Client: What surface of the target, an Fe/B12 periplasmic-binding domain-containing protein from Chroogloeocystis siderophila, does this two-helix minibinder cover?

Target: MGKTCVPLNPQRVVTIDPFSLENVLAFGIQPVGVAASSDWLEDRDYLRDSLLNIETVGDFTQPSLEKILTLKPDLILGLTEDKKIYSQLMQIAPTILFDFASSGQWKDILMHNAETLGMTDVANQLMMAYSEALLKVE

Starting binder: EEEEEEEEEEEEEIEEKLAKVVRKLAKAEKEYDEEFKNGDPDDRRFAFDLIESLAEILAELRRLMDLKQERRRQ

The predicted pose of the binder on its target:
């Protein structure tokens, strides 16, 4: 479900899962919409300064297609757990849903998101830093 | 000298927090792999909870790495 034709420089990204949200923020990109409840966002200090004035579009278990459509995104990022609504999401914008089949997938997904968003240099720096930190742990 | 010692203590605290977060990441990856092998593949709620935890761990790891880099420049 990640074989969608994507614009070369997405400007209006909607994320509908927590990992896609983290990737986009790690790349320094502000999403225009997040499928997360206001309570979920407020309970997470690490998001407070990053997502001020963000538009919520339902929550992670039940994204609001109507609100997503209203935001006119040019890219929607999510997980295959949202596959039931994939064709509906594609009617709104190019949509990529990732499959977490093993814990090792998060690194590949991060790099794929970086390629999609034109942020491979930032992503490579992040991966080097993560690898360096992991090597220090016994 | 006193300022240098305080900077050293702050860097050591950041390194300790960083090591704890990296251990949390390794534990979360292990739990994910075990649940994937032994769990119900249709249990969407459980998979979401694991992915959510991973995202939070990675966000904290990134925050600590940024803080470490900022303090080294000072």
């Amino acid at each position: 479900m990640g074989k969608t034709c994507v614009p070369l420089n997405p400007q209006r990204v909607v994320t509908i899962d927590p990992f896609s949200l983290e990737n986009v923020l790690a790349f320094g990109i502000q999403p225009v919409g997040v499928a997360a409840s206001s309570d979920w966002l407020e309970d997470r200090d690490y998001l407070r300064d990053s997502l001020l004035n963000i538009e919520t579009v339902g929550d992670f278990t039940q994204p609001s297609l109507e609100k997503i459509l209203t935001l006119k995104p040019d890219l929607i990022l999510g997980l295959t757990e949202d596959k039931k609504i994939y064709s509906q999401l594609m009617q709104i914008a190019p949509t990529i849903l990732f499959d977490f089949a093993s814990s090792g997938q998060w690194k590949d997904i991060l790099m794929h998101n970086a390629e999609t968003l034109g942020m491979t240099d930032v992503a490579n720096q992040l991966m080097m830093a993560y690898s360096e930190a992991l090597l220090k742990v016994e | 000298e006193e300022e240098e010692e305080e900077e050293e203590e702050e860097e050591e605290e950041i390194e300790e927090k960083l090591a704890k977060v990296v251990r949390k990441l390794a534990k979360a990856e292990k739990e994910y792999d075990e649940e994937f092998k032994n769990g119900d593949p249709d249990d969407r709620r459980f998979a979401f909870d694991l992915i959510e935890s991973l995202a939070e761990i990675l966000a904290e790891l990134r925050r600590l790495m940024d803080l470490k880099q900022e303090r080294r420049r000072q």

Consultant: It covers an aromatic patch around the target's F19, F100 and W106, a polar edge at R44 and Y46, and the helix carrying A129 and A133. All structures and outcomes here are computed, and none is backed by experiment.

Client: If I51V goes into the binder, is the predicted complex more or less stable?

Consultant: More stable. On the binder's second helix, I51 lies against the target's L79, whereas V51 meets P18 and F19. The shorter branched side chain probably fits this hydrophobic spot better. This mutant becomes the running best.

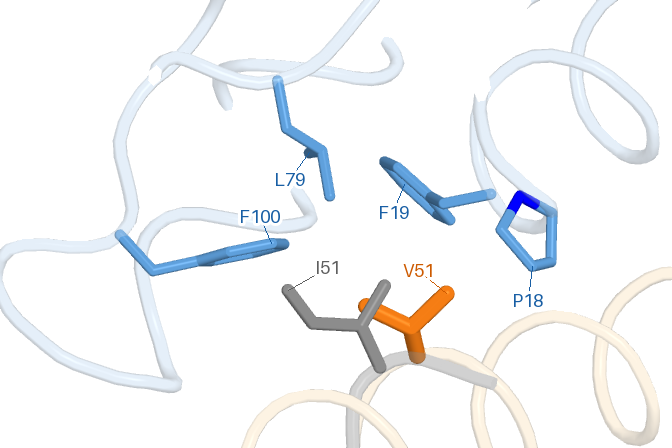
I51V near the target's P18, F19 and L79, with the old side chain gray, the new one orange and target residues blue. In every panel, a dashed line is a polar contact in that particular model; some don't hold up in repeat predictions, and the text doesn't count them.

Client: I'm deciding whether to order E52D+L61A. Is its predicted binding better or worse than the running best's?

Consultant: Better, so both carry forward. D52 keeps the salt bridge to the target's R44 and trades a hydrogen bond with W40 for one with Y46. Where L61 touches the target's L126, A129 and Y130, A61 touches only L126. Shorter side chains may let the helix settle, though neither substitution can be credited separately.

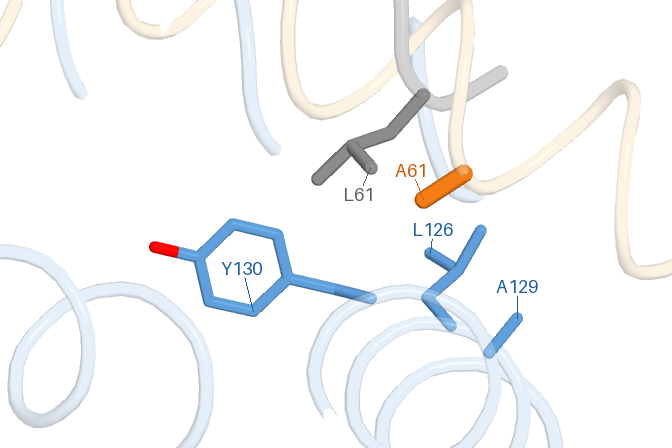
L61A beside the target's L126, A129 and Y130.

Client: True or false: A19V+F36Y strengthens predicted binding.

Consultant: True, and this is the new running best. On the first helix, V19 adds the target's A133 and K136 to alanine's contact with V137, while Y36 reaches F100 as well as A101. The extra packing at either site may outweigh the salt bridges that the binder's E11 and E15 lose with K136.

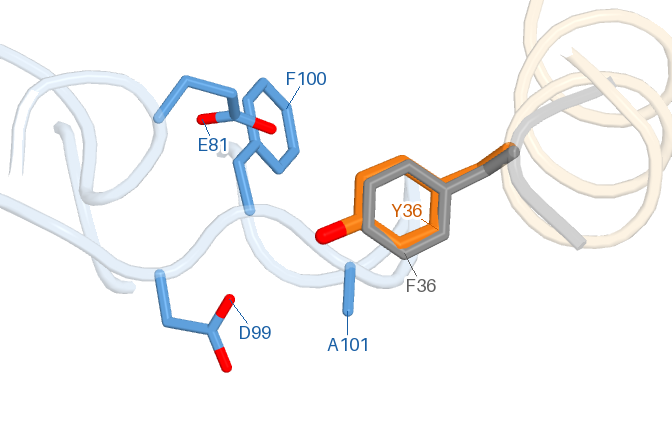
F36Y near the target's F100 and A101.

Client: Is R23K+A47F+F48D a stronger or a weaker candidate?

Consultant: Neither; it is predicted to be equivalent, so the running best stands. K23 still touches the target's V137, and F47 adds P18 to the contact with F19. D48 exchanges aromatic packing on W40 and F60 for a hydrogen bond to W40 and a salt bridge to the target's R44. Gains and losses may cancel.

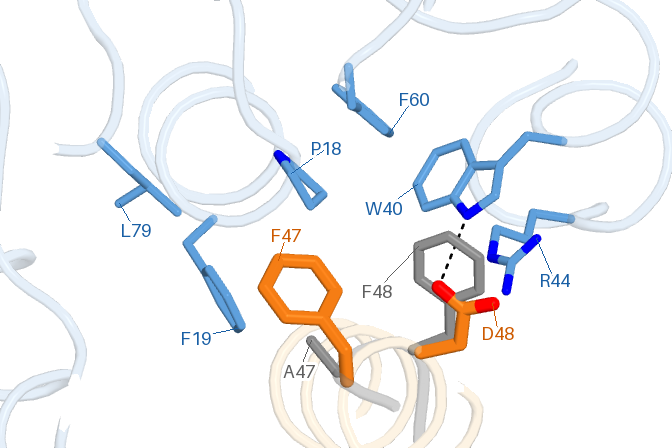
F48D and A47F among the target's P18, F19, W40, R44 and F60.

Client: True or false: with I57V, the modelled binder no longer binds as well as the running best.

Consultant: False; it is expected to bind just as well. Both side chains only graze the target's Y130, so the missing carbon probably matters little. The running best keeps I57.

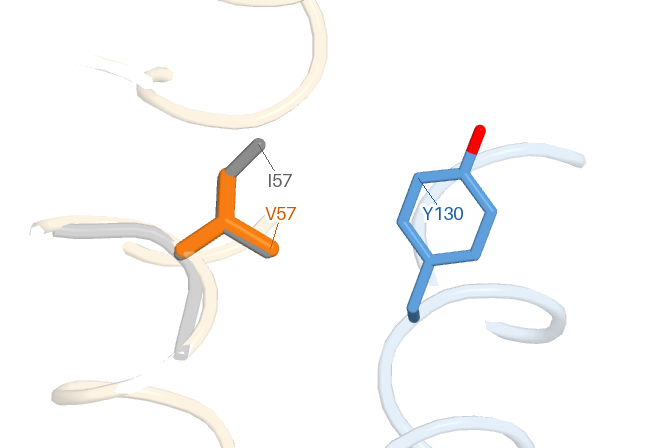
I57V next to the target's Y130.

Client: Does V19M+Y32S+D33N make the computed complex more or less stable?

Consultant: Far less stable, and it is set aside. No reliable placement emerges, so the new contacts are unknown. In the running best, V19 rests on the target's last helix, Y32 covers F19, F100, S102 and S103, and D33 hydrogen-bonds to S103. Losing the tyrosine ring could be costly, but any of the substitutions may contribute.

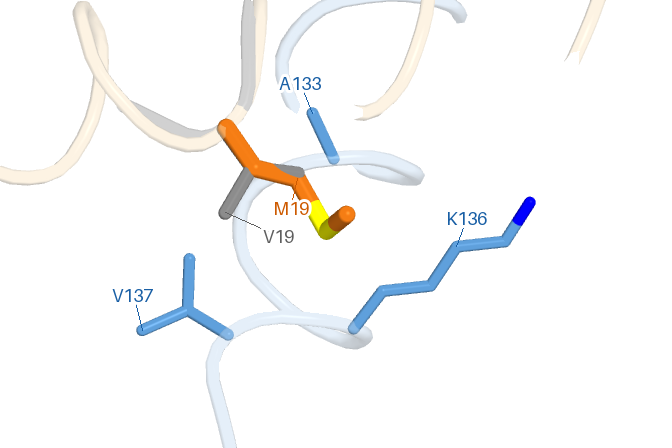
V19M by the target's A133, K136 and V137.

Client: Before I order L64R, is it expected to bind better or worse?

Consultant: Worse, so L64 stays. Leucine hardly reaches the target's A129; arginine lies against it and forms a salt bridge with E132. However, the binder's L18 loses A129 and A133, and its Y32 loses F19. The new charge pair may come at the expense of more useful packing.

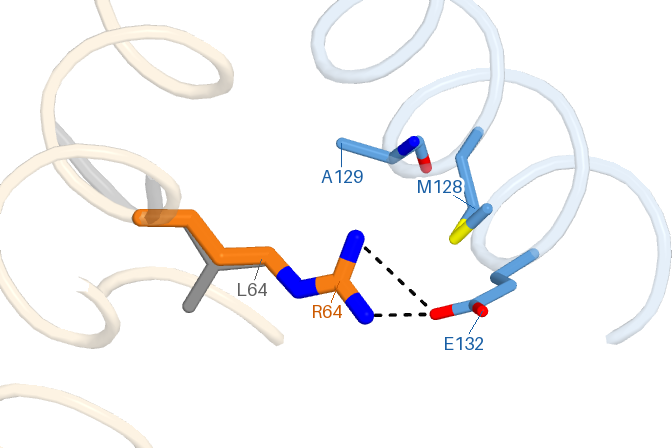
L64R near the target's A129 and E132.

Client: True or false: A47F+I57V+K68R improves predicted binding.

Consultant: True, making it the running best. F47 spreads over the target's P18, F19 and F100, where alanine meets only F19. R68 forms a salt bridge with E132, which lysine scarcely reaches, and V57 still just brushes Y130. Since I57V alone is neutral, the ring, the salt bridge or their combination probably explains the gain.

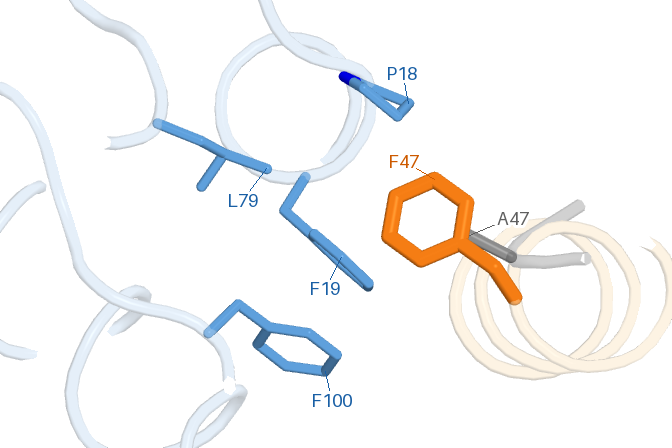
A47F among the target's P18, F19 and F100.

Client: Does F48D by itself give a stronger or a weaker candidate?

Consultant: Neither, by prediction. The ring's contacts with the target's W40 and F60 give way to a salt bridge with its R44, while the binder's own R44 loses its bridge to E81. This edge seems to accept either an aromatic or an acid. F48 remains.

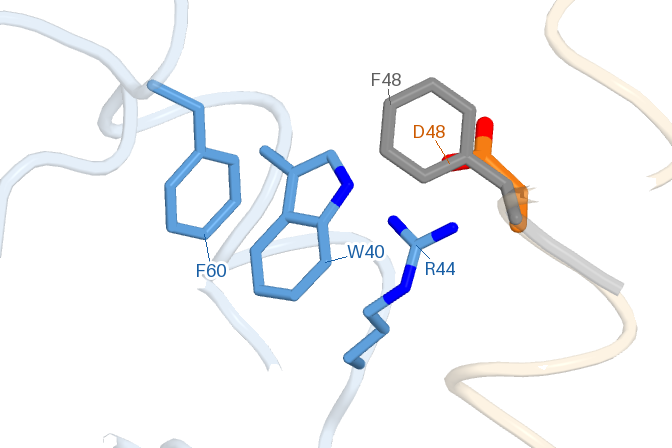
F48D near the target's W40, R44 and F60.

Client: True or false: M65V is predicted to bind less well than the running best.

Consultant: False; it holds level. Methionine touches the target's V122 and Q125, and valine touches Q125 and L126, apparently an even exchange of packing. M65 is retained.

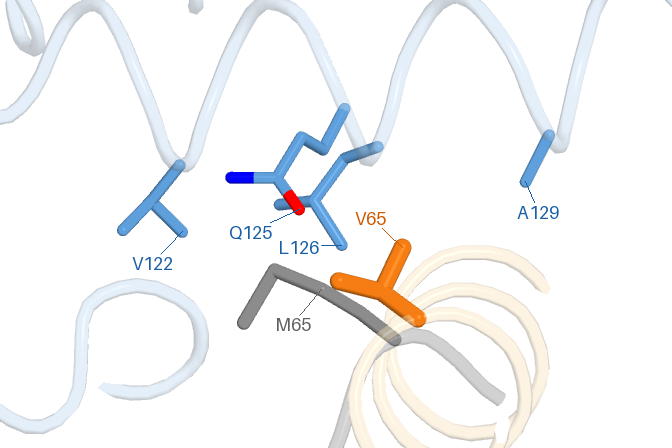
M65V beside the target's V122, Q125 and L126.

Client: With R72A, is the modelled complex more or less stable?

Consultant: About equally stable. Near the binder's C-terminus, neither residue makes lasting contact with the target, so there is presumably little to lose. The running best is unchanged.

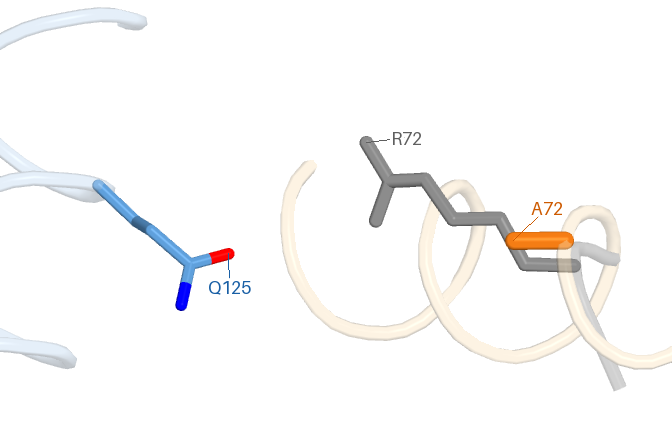
R72A with the target's Q125.

Client: I'm considering V19F+L25G+D33P. Is predicted binding better or worse?

Consultant: Far worse, with no dependable bound arrangement, so it is dropped. The substitutions replace V19 against the target's A133 and K136, L25 against W106, and D33 with its hydrogen bonds to S103. Glycine and proline both tend to destabilize helices, and phenylalanine may crowd its site, but these effects cannot be separated.

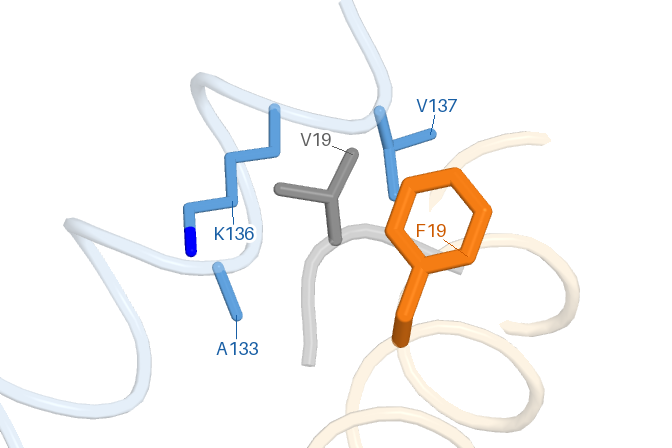
V19F by the target's A133, K136 and V137.

Client: True or false: A26L strengthens computed binding.

Consultant: False; it is essentially unchanged. The binder's A26 has no persistent partner, whereas leucine reaches the target's L134. Why that added contact brings no gain is unclear, and alanine stays.

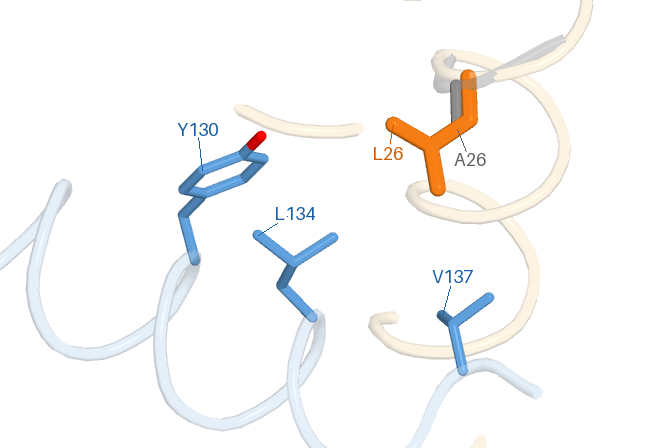
A26L near the target's Y130, L134 and V137.

Client: Is V22M+E29T+R62I a stronger or a weaker candidate?

Consultant: Much weaker in the prediction, so it goes no further. The binder shifts, and M22 gains the target's A129 but loses valine's contacts with L134 and V137. T29 touches W106 without glutamate's hydrogen bond to it, and I62 loses arginine's hydrogen bond to the target's A26 backbone. The lost bonds, the longer residue at 22, or both may unseat the helices.

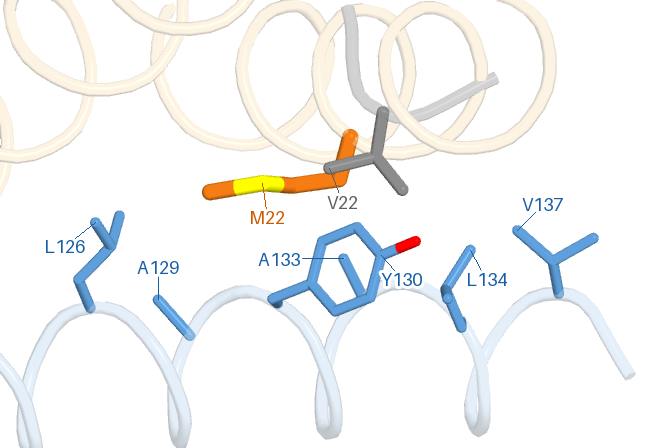
V22M among the target's A129, Y130, A133, L134 and V137.

Client: True or false: with L25F+F48E, predicted binding falls below the running best's.

Consultant: False; it is comparable, and neither is adopted. F25 keeps leucine's contact with the target's W106 and adds Y130. E48 retains W40, loses F60 and pairs with the target's R44, again suggesting that an acid can stand in for the ring.

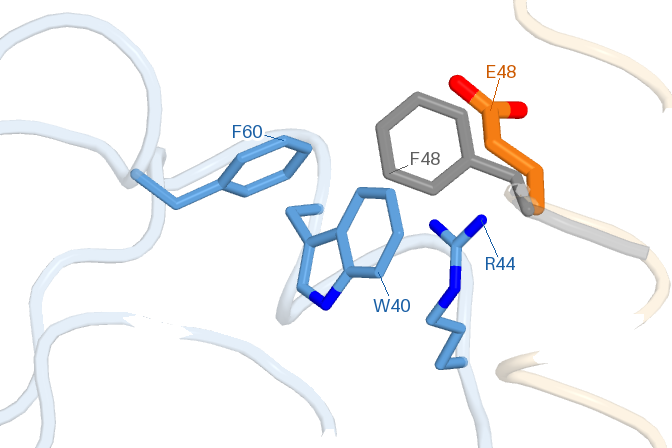
F48E near the target's W40, R44 and F60.

Client: Does E7L+D40G leave the predicted complex more or less stable?

Consultant: About as stable, so the running best stands. Position 7, early in the binder's first helix, and position 40, in its connecting loop, make no sustained target contact before or after, which likely explains it.

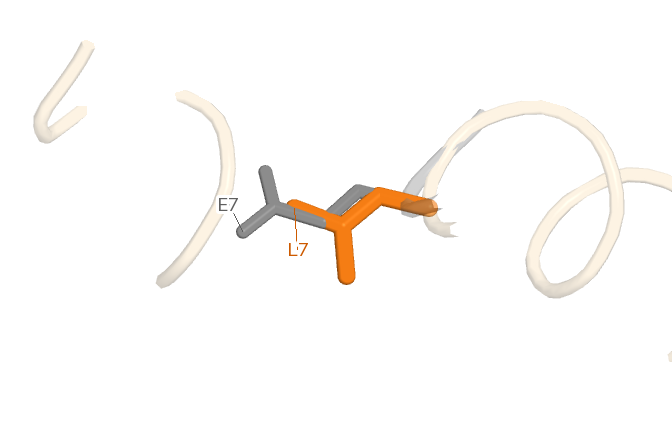
E7L, with no target residue close enough to draw.

Client: If I order E16K+R23K, should I expect better or worse binding?

Consultant: Neither; the prediction is about the same. The charge reversal at binder position 16 involves no regular target partner, and K23 touches the target's V137 as arginine does, plausibly through its similar hydrocarbon stem. Neither carries forward.

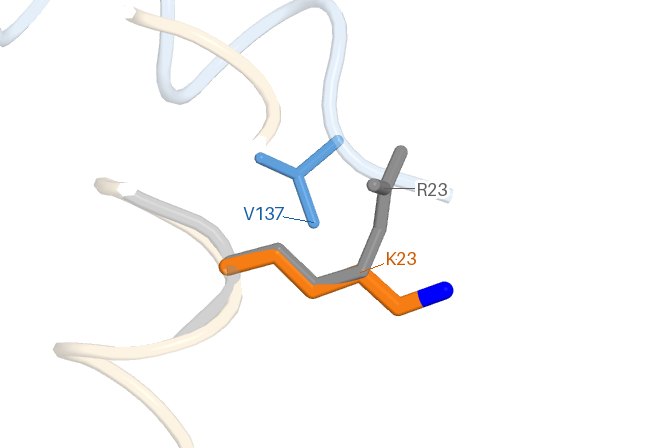
R23K beside the target's V137.

Client: True or false: L18K+A61I+R68H strengthens predicted binding.

Consultant: False; it is predicted to be far weaker. K18 pairs with the target's E132 and keeps A133 but loses leucine's contact with A129. H68 gives up arginine's salt bridge to E132. I61 touches L126, A129 and Y130, as the original leucine does. Bulk there may hold the helix away, consistent with the gain from E52D+L61A, though neither mutant isolates that position.

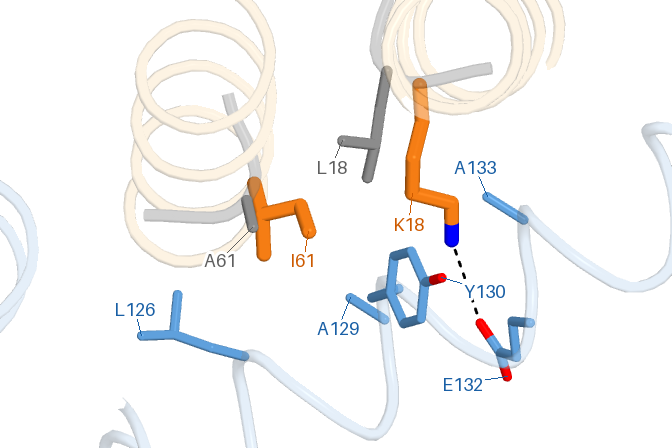
L18K and A61I along the target's L126, A129, Y130, E132 and A133.

Client: Which design is best overall?

Consultant: The one carrying A19V+F36Y+A47F+I51V+E52D+I57V+L61A+K68R. Its interface is confidently modelled, and it is predicted to bind far better than the starting binder.

Final binder: EEEEEEEEEEEEEIEEKLVKVVRKLAKAEKEYDEEYKNGDPDDRRFFFDLVDSLAEVLAEARRLMDLRQERRRQ

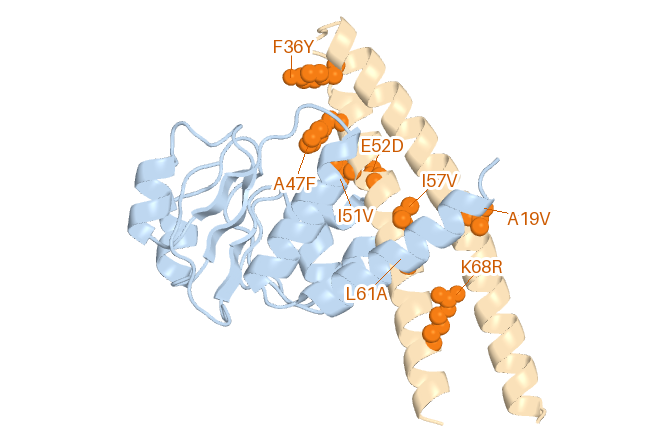
The final complex, with the target pale blue, the binder pale orange and side chains that differ from the start as orange spheres.

Client: So what does this target want from a binder?

Consultant: The predictions favor hydrophobic cover for the target's P18, F19, F100 and W106, supplied by the binder's L25, Y32, F47, L50, V51 and L54. Valine over isoleucine at 51 is the only gain traced to a single substitution. Along the target's last helix, they favor aliphatic binder residues: L18, V19, V22 and a small A61.

Around that core, the favored design pairs binder E29 with target W106, D33 with S103, D52 with R44 and Y46, R62 with the A26 backbone, and R68 with E132. Binder position 48 accepts a ring or an acid, and 26, 57, 65 and 72 tolerate the substitutions tried.

The predictions disfavor arginine at binder position 64, despite its salt bridge. On the less certain evidence of combined substitutions, they also argue against enlarging 19, 22 or 61, putting a charge at 18, removing the ring at 32, giving up the polar contacts at 29, 33, 62 or 68, and placing glycine or proline within the first helix.